Q: What is the target?

A: It is a DUF167 domain-containing protein from a Candidatus Woesearchaeota archaeon. The site spans a helical face, strands and adjoining loops.

Q: The target sequence is: MSTTLDIKSHIHNNLLNIKVVPHSSQNKIKIESGQIKVYLQAPPEKDKANLALLKFLNKECGLKAVIKSGLHSREKVLEIIN

The starting binder, a nanobody, is: QVQLAESGGGLVQAGGSLRLSCAASGRTSSLYFMGWFRQAPGKERDFVAGINWLFGIIYYADSVKGRFTITRDNYKNTLYLQMDSLKPEDTAVYYCKGYFYLEGLDGNAAVWGQGTLVTVSS

Modelled complex:
């Protein structure tokens, strides 16, 4: 089962809700209790974590995204660009 | 409020080139993403290329990779789309879209330009 396929099934009206967990040992995505968590090696500084998030989702999942809300929060709503 | 103005559309033969411009004006300090979309007759508006103003991340639609180049001029708040090796299927109205933060709110808003027509003939 592809993690990429599971993430895309959570996109509704081009929106994707995620939680960022910075300062992780590896970049990875987990779905826990119906919530998408994106673990990033990046430090917790918001600009660095946000850059890492967008790059990781693009490289690993093929997603093109903007942060619709939560720019300075670990809880984010992403708008997926098609 | 932010306003976007596209220019540079026109008629060109297949294999030719055009450069589109999108000038942003008004309260542009909160602008963080700009991109190009296009709409062919009878079709939905599709993403072409975009750039995250804040982080410099560039996206291209697969159909234009290697032929189109997006660039920006931060001084003029202007987005450019260099379109090379144009094909008849690139014929569309091209729209600029800008995203900006709402100060004091945890959210964003978006604005569209009026569009510029690109016609590619064989």
């Amino acid at each position: 089962m592809s993690t990429t396929l599971d993430i895309k099934s959570h996109i509704h009206n081009n929106l994707l809700n995620i939680k960022v967990v910075p300062h992780s040992s590896q970049n990875k995505i987990k779905i826990e209790s119906g919530q998408i968590k994106v673990y990033l090696q990046a430090p917790p500084e918001k600009d660095k974590a946000n850059l890492a998030l967008l790059k990781f989702l693009n490289k690993e999942c093929g997603l093109k995204a903007v942060i619709k809300s939560g720019l300075h929060s670990r809880e984010k709503v992403l708008e997926i660009i098609n | 409020q932010v306003q976007l103005a596209e220019s540079g559309g026109g008629l060109v033969q297949a294999g030719g080139s055009l450069r589109l411009s999108c000038a942003a004006s008004g309260r542009t300090s909160s602008l963080y993403f700009m991109g190009w979309f296009r709409q062919a007759p009878g079709k939905e508006r599709d993403f072409v290329a975009g750039i995250n103003w804040l982080f410099g991340i560039i996206y291209y639609a697969d159909s234009v990779k290697g032929r189109f180049t997006i660039t920006r001029d931060n001084y003029k708040n202007t987005l450019y789309l260099q379109m090379d090796s144009l094909k008849p299927e690139d014929t569309a109205v091209y729209y600029c879209k800008g995203y900006f933060y709402l100060e004091g709110l945890d959210g964003n808003a978006a604005v569209w330009g009026q569009g510029t027509l690109v016609t590619v003939s064989s």

How should I read its variants?

A: All structures and binding changes are computational predictions, not observations. Numbering is sequential along each chain, and replacements are made in the parent sequence, the best binder so far.

Q: What about valine, leucine and tyrosine in place of Gly107, Asn108 and Ala110, in CDR3?

A: The modelled interaction gets stronger, and all three carry forward. Val107 rests against target Ser69, which glycine only grazes. Leu108 gives up asparagine's side-chain hydrogen bonds but keeps the backbone bond to target Lys68 and adds packing on Val66 and Ile67. Tyr110 has no stable partner. Added nonpolar contact may explain the gain.

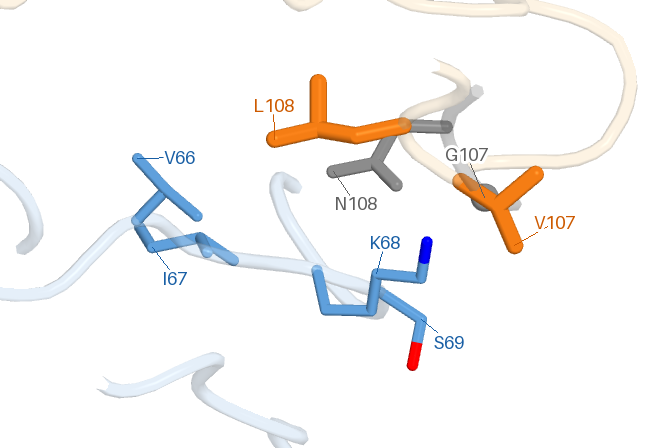
Leucine and valine in place of Asn108 and Gly107, with old side chains gray, new ones orange and target Val66 to Ser69 blue. Dashes in these pictures mark polar contacts in a single prediction; the text counts only contacts that most of the models share.

Q: And leucine, glutamate and glutamine in place of Glu103, Asp106 and Tyr110?

A: Predicted binding is about the same, so the parent sequence stays. Position 106 leaves the backbone of target Gly70 and Leu71 and takes over position 103's hydrogen bond to target His72, while Gln110 bonds to target Glu79. Gains and losses may cancel.

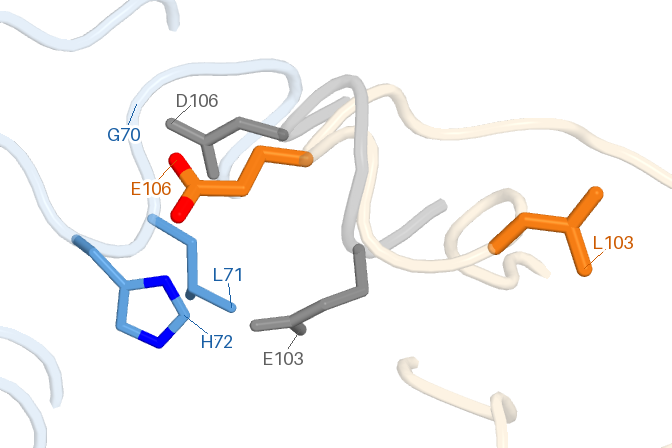
Glutamate and leucine in place of Asp106 and Glu103, beside target Gly70 to His72.

Q: In CDR2, what about tryptophan in place of Ile57 and lysine in place of Tyr59?

A: This variant scores far below the parent sequence, with no reliable pose. Ile57 normally covers target Leu51 and Leu54, while Tyr59 lies against target Asn58 and Lys64 and bonds to Ala65's backbone. Extra bulk, or positive charge near that lysine, could be responsible.

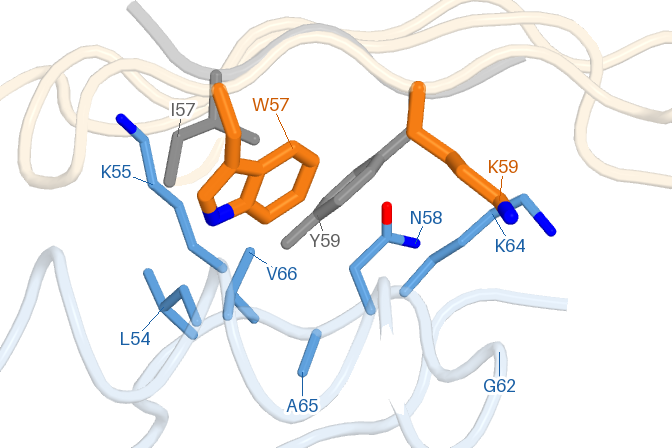
Lysine and tryptophan in place of Tyr59 and Ile57, overlaid on the earlier pose near target Leu54 and Lys64.

Q: Threonine in place of Tyr59, with tryptophan in place of Leu108?

A: Binding is predicted to be much weaker, and the binder's placement is uncertain. Threonine probably lacks tyrosine's reach, and tryptophan may crowd the target strand where leucine fits.

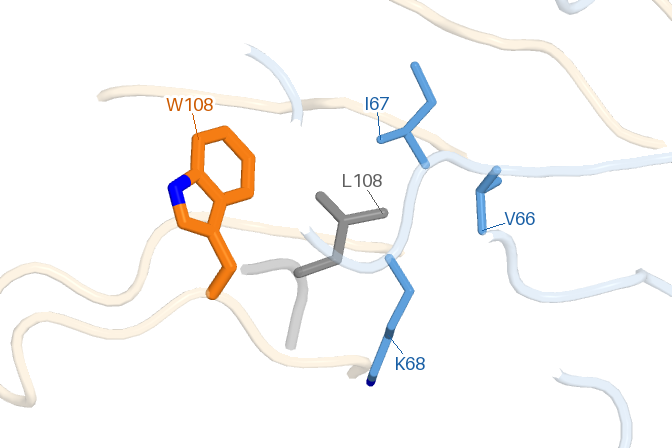
Tryptophan in place of Leu108, overlaid on the earlier pose beside target Val66 to Lys68.

Q: What does aspartate in place of Asn52 do?

A: It is predicted to impair binding. Either residue at this CDR2 position only brushes target Leu54, but binder Tyr59 loses its bond to target Ala65, suggesting an indirect effect.

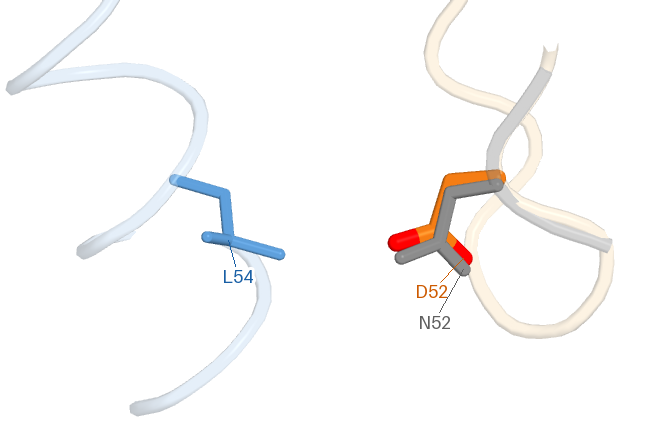
Aspartate in place of Asn52, near target Leu54.

Q: How about tyrosine, proline and alanine in place of Phe55, Val107 and Leu108?

A: The variant scores about level and is not kept. Tyr55, in CDR2, adds a hydrogen bond to target Asn50 and Pro107 reaches target Lys68, but Ala108 loses leucine's packing on target Val66 and Ile67.

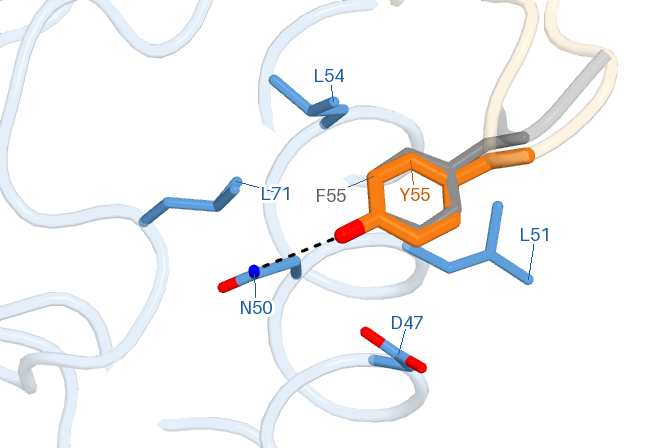
Tyrosine in place of Phe55, beside target Asn50 and Leu51.

Q: And tyrosine in place of Phe55 alone?

A: This is predicted to bind more tightly and becomes the parent sequence. The ring still sits on target Asp47, Asn50, Leu51 and Leu54, while the hydroxyl allows a bond to Asn50. The previous variant's CDR3 replacements apparently offset this benefit.

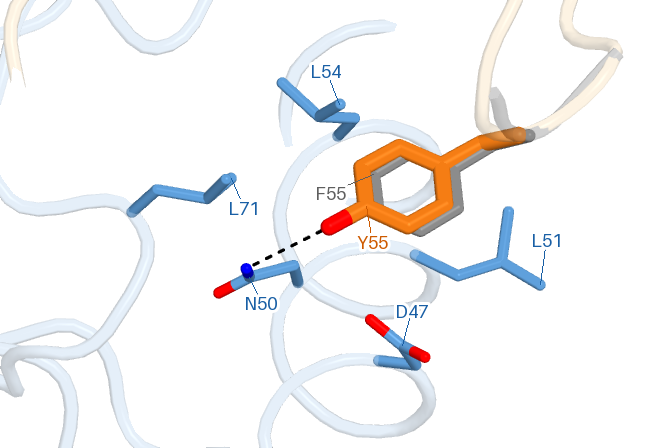
Tyrosine in place of Phe55, among target Asp47, Asn50, Leu51 and Leu54.

Q: What about aspartate, alanine and tryptophan in place of Tyr55, Ile57 and Tyr99?

A: The modelled interaction gets far weaker, without a dependable pose. Smaller CDR2 residues would uncover the target's helical leucines, and tryptophan may disturb CDR3 Tyr99's contacts with target Val66 and Glu79.

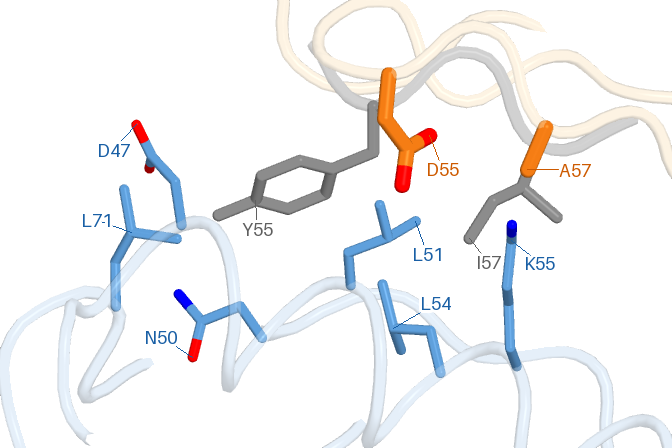
Aspartate and alanine in place of Tyr55 and Ile57, overlaid on the earlier pose near target Leu51 and Leu54.

Q: Isoleucine in place of both Tyr59 and Asp106, with asparagine in place of Lys97?

A: Together they are predicted to impair binding severely, leaving the pose unresolved. They remove side chains that bond to the target backbone, along with Lys97's salt bridge to target Glu79. Their effects cannot be separated.

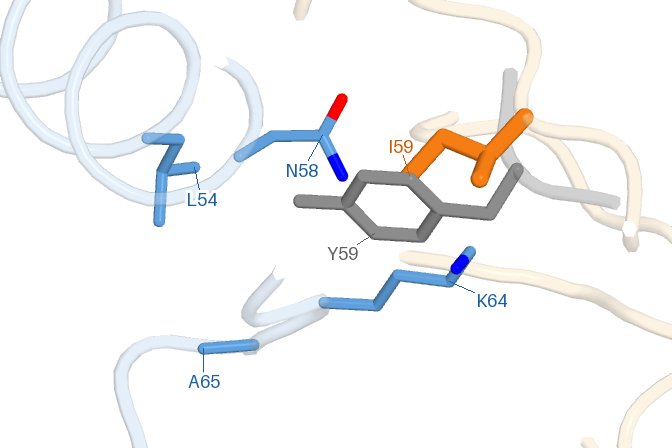
Isoleucine in place of Tyr59, near target Asn58, Lys64 and Ala65.

Q: And phenylalanine, glutamate and serine in place of Asn52, Tyr59 and Asp106?

A: This scores far below the parent sequence, and no trustworthy arrangement emerges. Losing Tyr59's ring is a plausible cause, though phenylalanine adds bulk and serine may not reach the target loop as aspartate does.

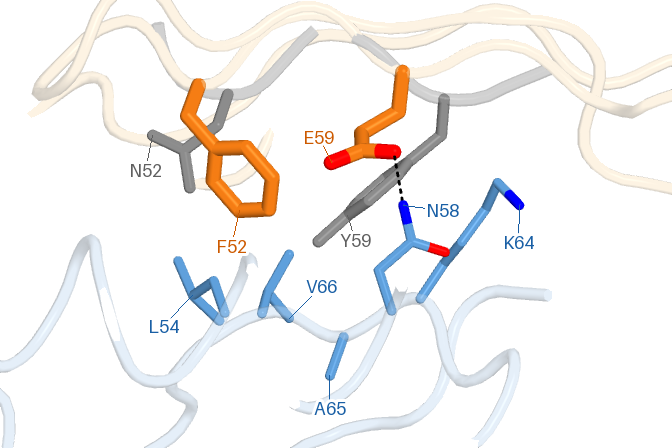
Glutamate and phenylalanine in place of Tyr59 and Asn52, near target Leu54, Asn58 and Lys64.

Q: What happens with aspartate in place of Asn52 and asparagine in place of Leu108?

A: Predicted binding is much weaker. Asn108 only skims target Lys68, losing leucine's packing and backbone pairing, and binder Tyr32, Phe37 and Lys97 lose contacts too. Aspartate alone costs less in an earlier parent sequence, which suggests that Leu108 matters.

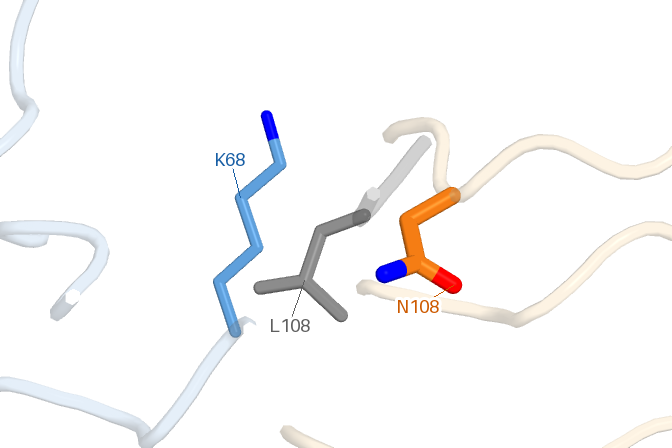
Asparagine in place of Leu108 near target Lys68, with the old binder overlaid on the new pose.

Q: Lysine in place of Tyr55?

A: The modelled interaction gets far weaker, with no settled pose. A flexible, charged chain is probably a poor substitute for a flat ring over target Leu51 and Leu54, even with Asp47 nearby.

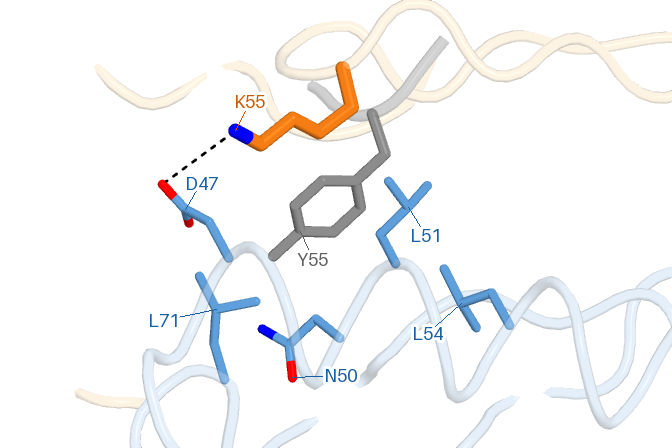
Lysine in place of Tyr55, near target Asp47, Leu51 and Leu54.

Q: And aspartate in place of Tyr55?

A: It too is predicted to bind much more weakly. Of tyrosine's partners, only target Leu51 remains, and binder Tyr32 loses its bond to target Ile67. With both charges disfavored, the ring appears to be what counts.

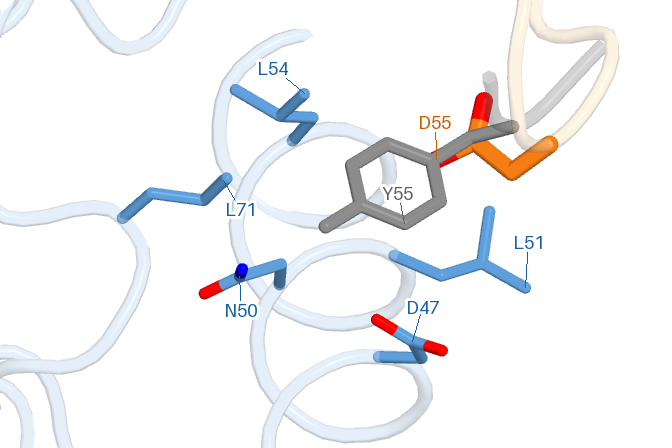
Aspartate in place of Tyr55, near target Asp47, Asn50 and Leu51.

Q: What about arginine in place of the binder's Leu54 and leucine in place of Phe100?

A: The pair is predicted to improve binding, and both carry forward. Neither old residue has a lasting target contact, nor does Leu100, but Arg54 forms a salt bridge with target Asp47. Binder Tyr55 also bonds to that aspartate and Tyr101 gains packing, while Lys97 and Tyr99 release target Glu79. The new bridge is a plausible cause, though it is not isolated.

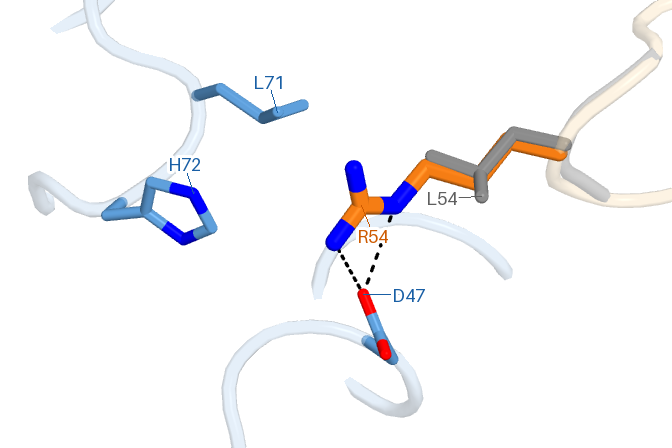
Arginine in place of binder Leu54, beside target Asp47, Leu71 and His72.

Q: Arginine, valine and lysine in place of Tyr55, Ile57 and Tyr99?

A: The variant scores far below the parent sequence and cannot be placed reliably. Charged chains replace rings lying on the target's helix and Val66, and valine is shorter than isoleucine, so nonpolar packing probably suffers.

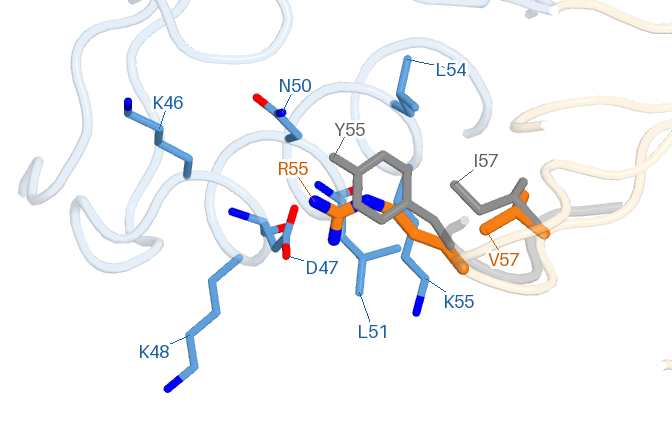
Arginine and valine in place of Tyr55 and Ile57, overlaid on the earlier pose near target Asp47, Leu51 and Leu54.

Q: How about glutamine, asparagine and lysine in place of Tyr32, Tyr59 and Tyr110?

A: The modelled interaction gets weaker. Gln32, in CDR1, preserves tyrosine's contacts, but Asn59 loses target Ala65 while bonding to Asn58. Tyr110, by now hydrogen-bonded to target Lys68 and Glu79, gives way to a salt bridge with Glu79 alone. The cost may therefore lie at 59 or 110.

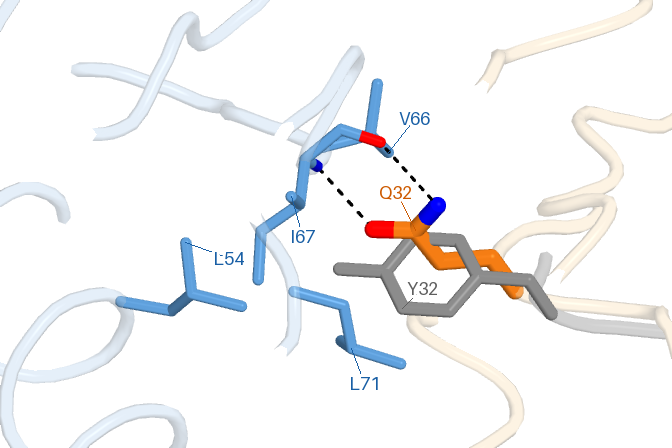
Glutamine in place of Tyr32, beside target Val66 and Ile67.

Q: And glutamate in place of Asp106, with lysine in place of Tyr110?

A: This is predicted to bind more weakly. The longer Glu106 loses aspartate's bonds to the backbone of target Gly70 and Leu71. Lys110 pairs with target Glu79 but approaches the like-charged Lys68. Either could contribute.

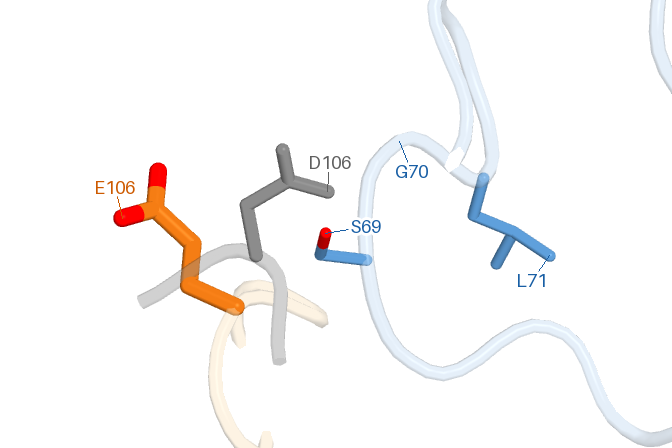
Glutamate in place of Asp106, near target Ser69 to Leu71.

Q: Which design is best overall?

A: The one carrying Arg54, Tyr55, Leu100, Val107, Leu108 and Tyr110, which is predicted to bind far more tightly than the start, with a confidently modelled interface.

Its sequence is: QVQLAESGGGLVQAGGSLRLSCAASGRTSSLYFMGWFRQAPGKERDFVAGINWRYGIIYYADSVKGRFTITRDNYKNTLYLQMDSLKPEDTAVYYCKGYLYLEGLDVLAYVWGQGTLVTVSS

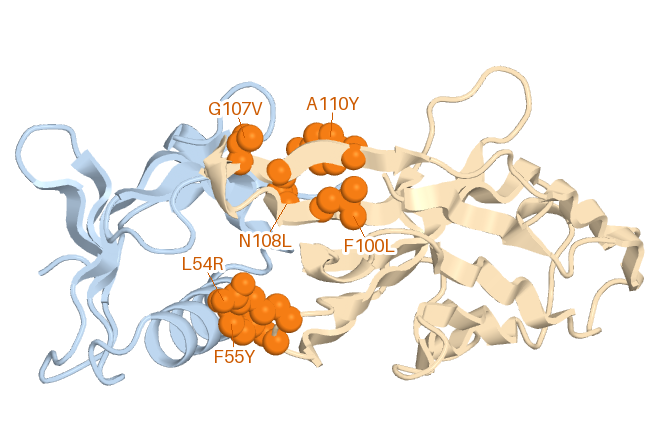
The final complex, with the target pale blue, the binder pale orange and side chains differing from the start as orange spheres.

Q: What does this target want from a binder?

A: Against its helix, the predictions favor a ring at binder position 55, preferably tyrosine, alongside Ile57, Tyr59 and possibly Arg54 facing target Asp47. Along target Val66 to Lys68, they favor a medium nonpolar residue such as Leu108, with backbone pairing. The short Asp106 suits the target loop's backbone, and Tyr110 can bond to both target Lys68 and Glu79. Binder Phe33, Phe37 and Phe47 cover target Ile81, though no variant probes them.

The predictions disfavor charge at 55 and aspartate at 52. Every variant lacking Tyr59 also scores lower, although each carries other replacements. Overall, they favor keeping the aromatic and nonpolar core and placing polar partners around it.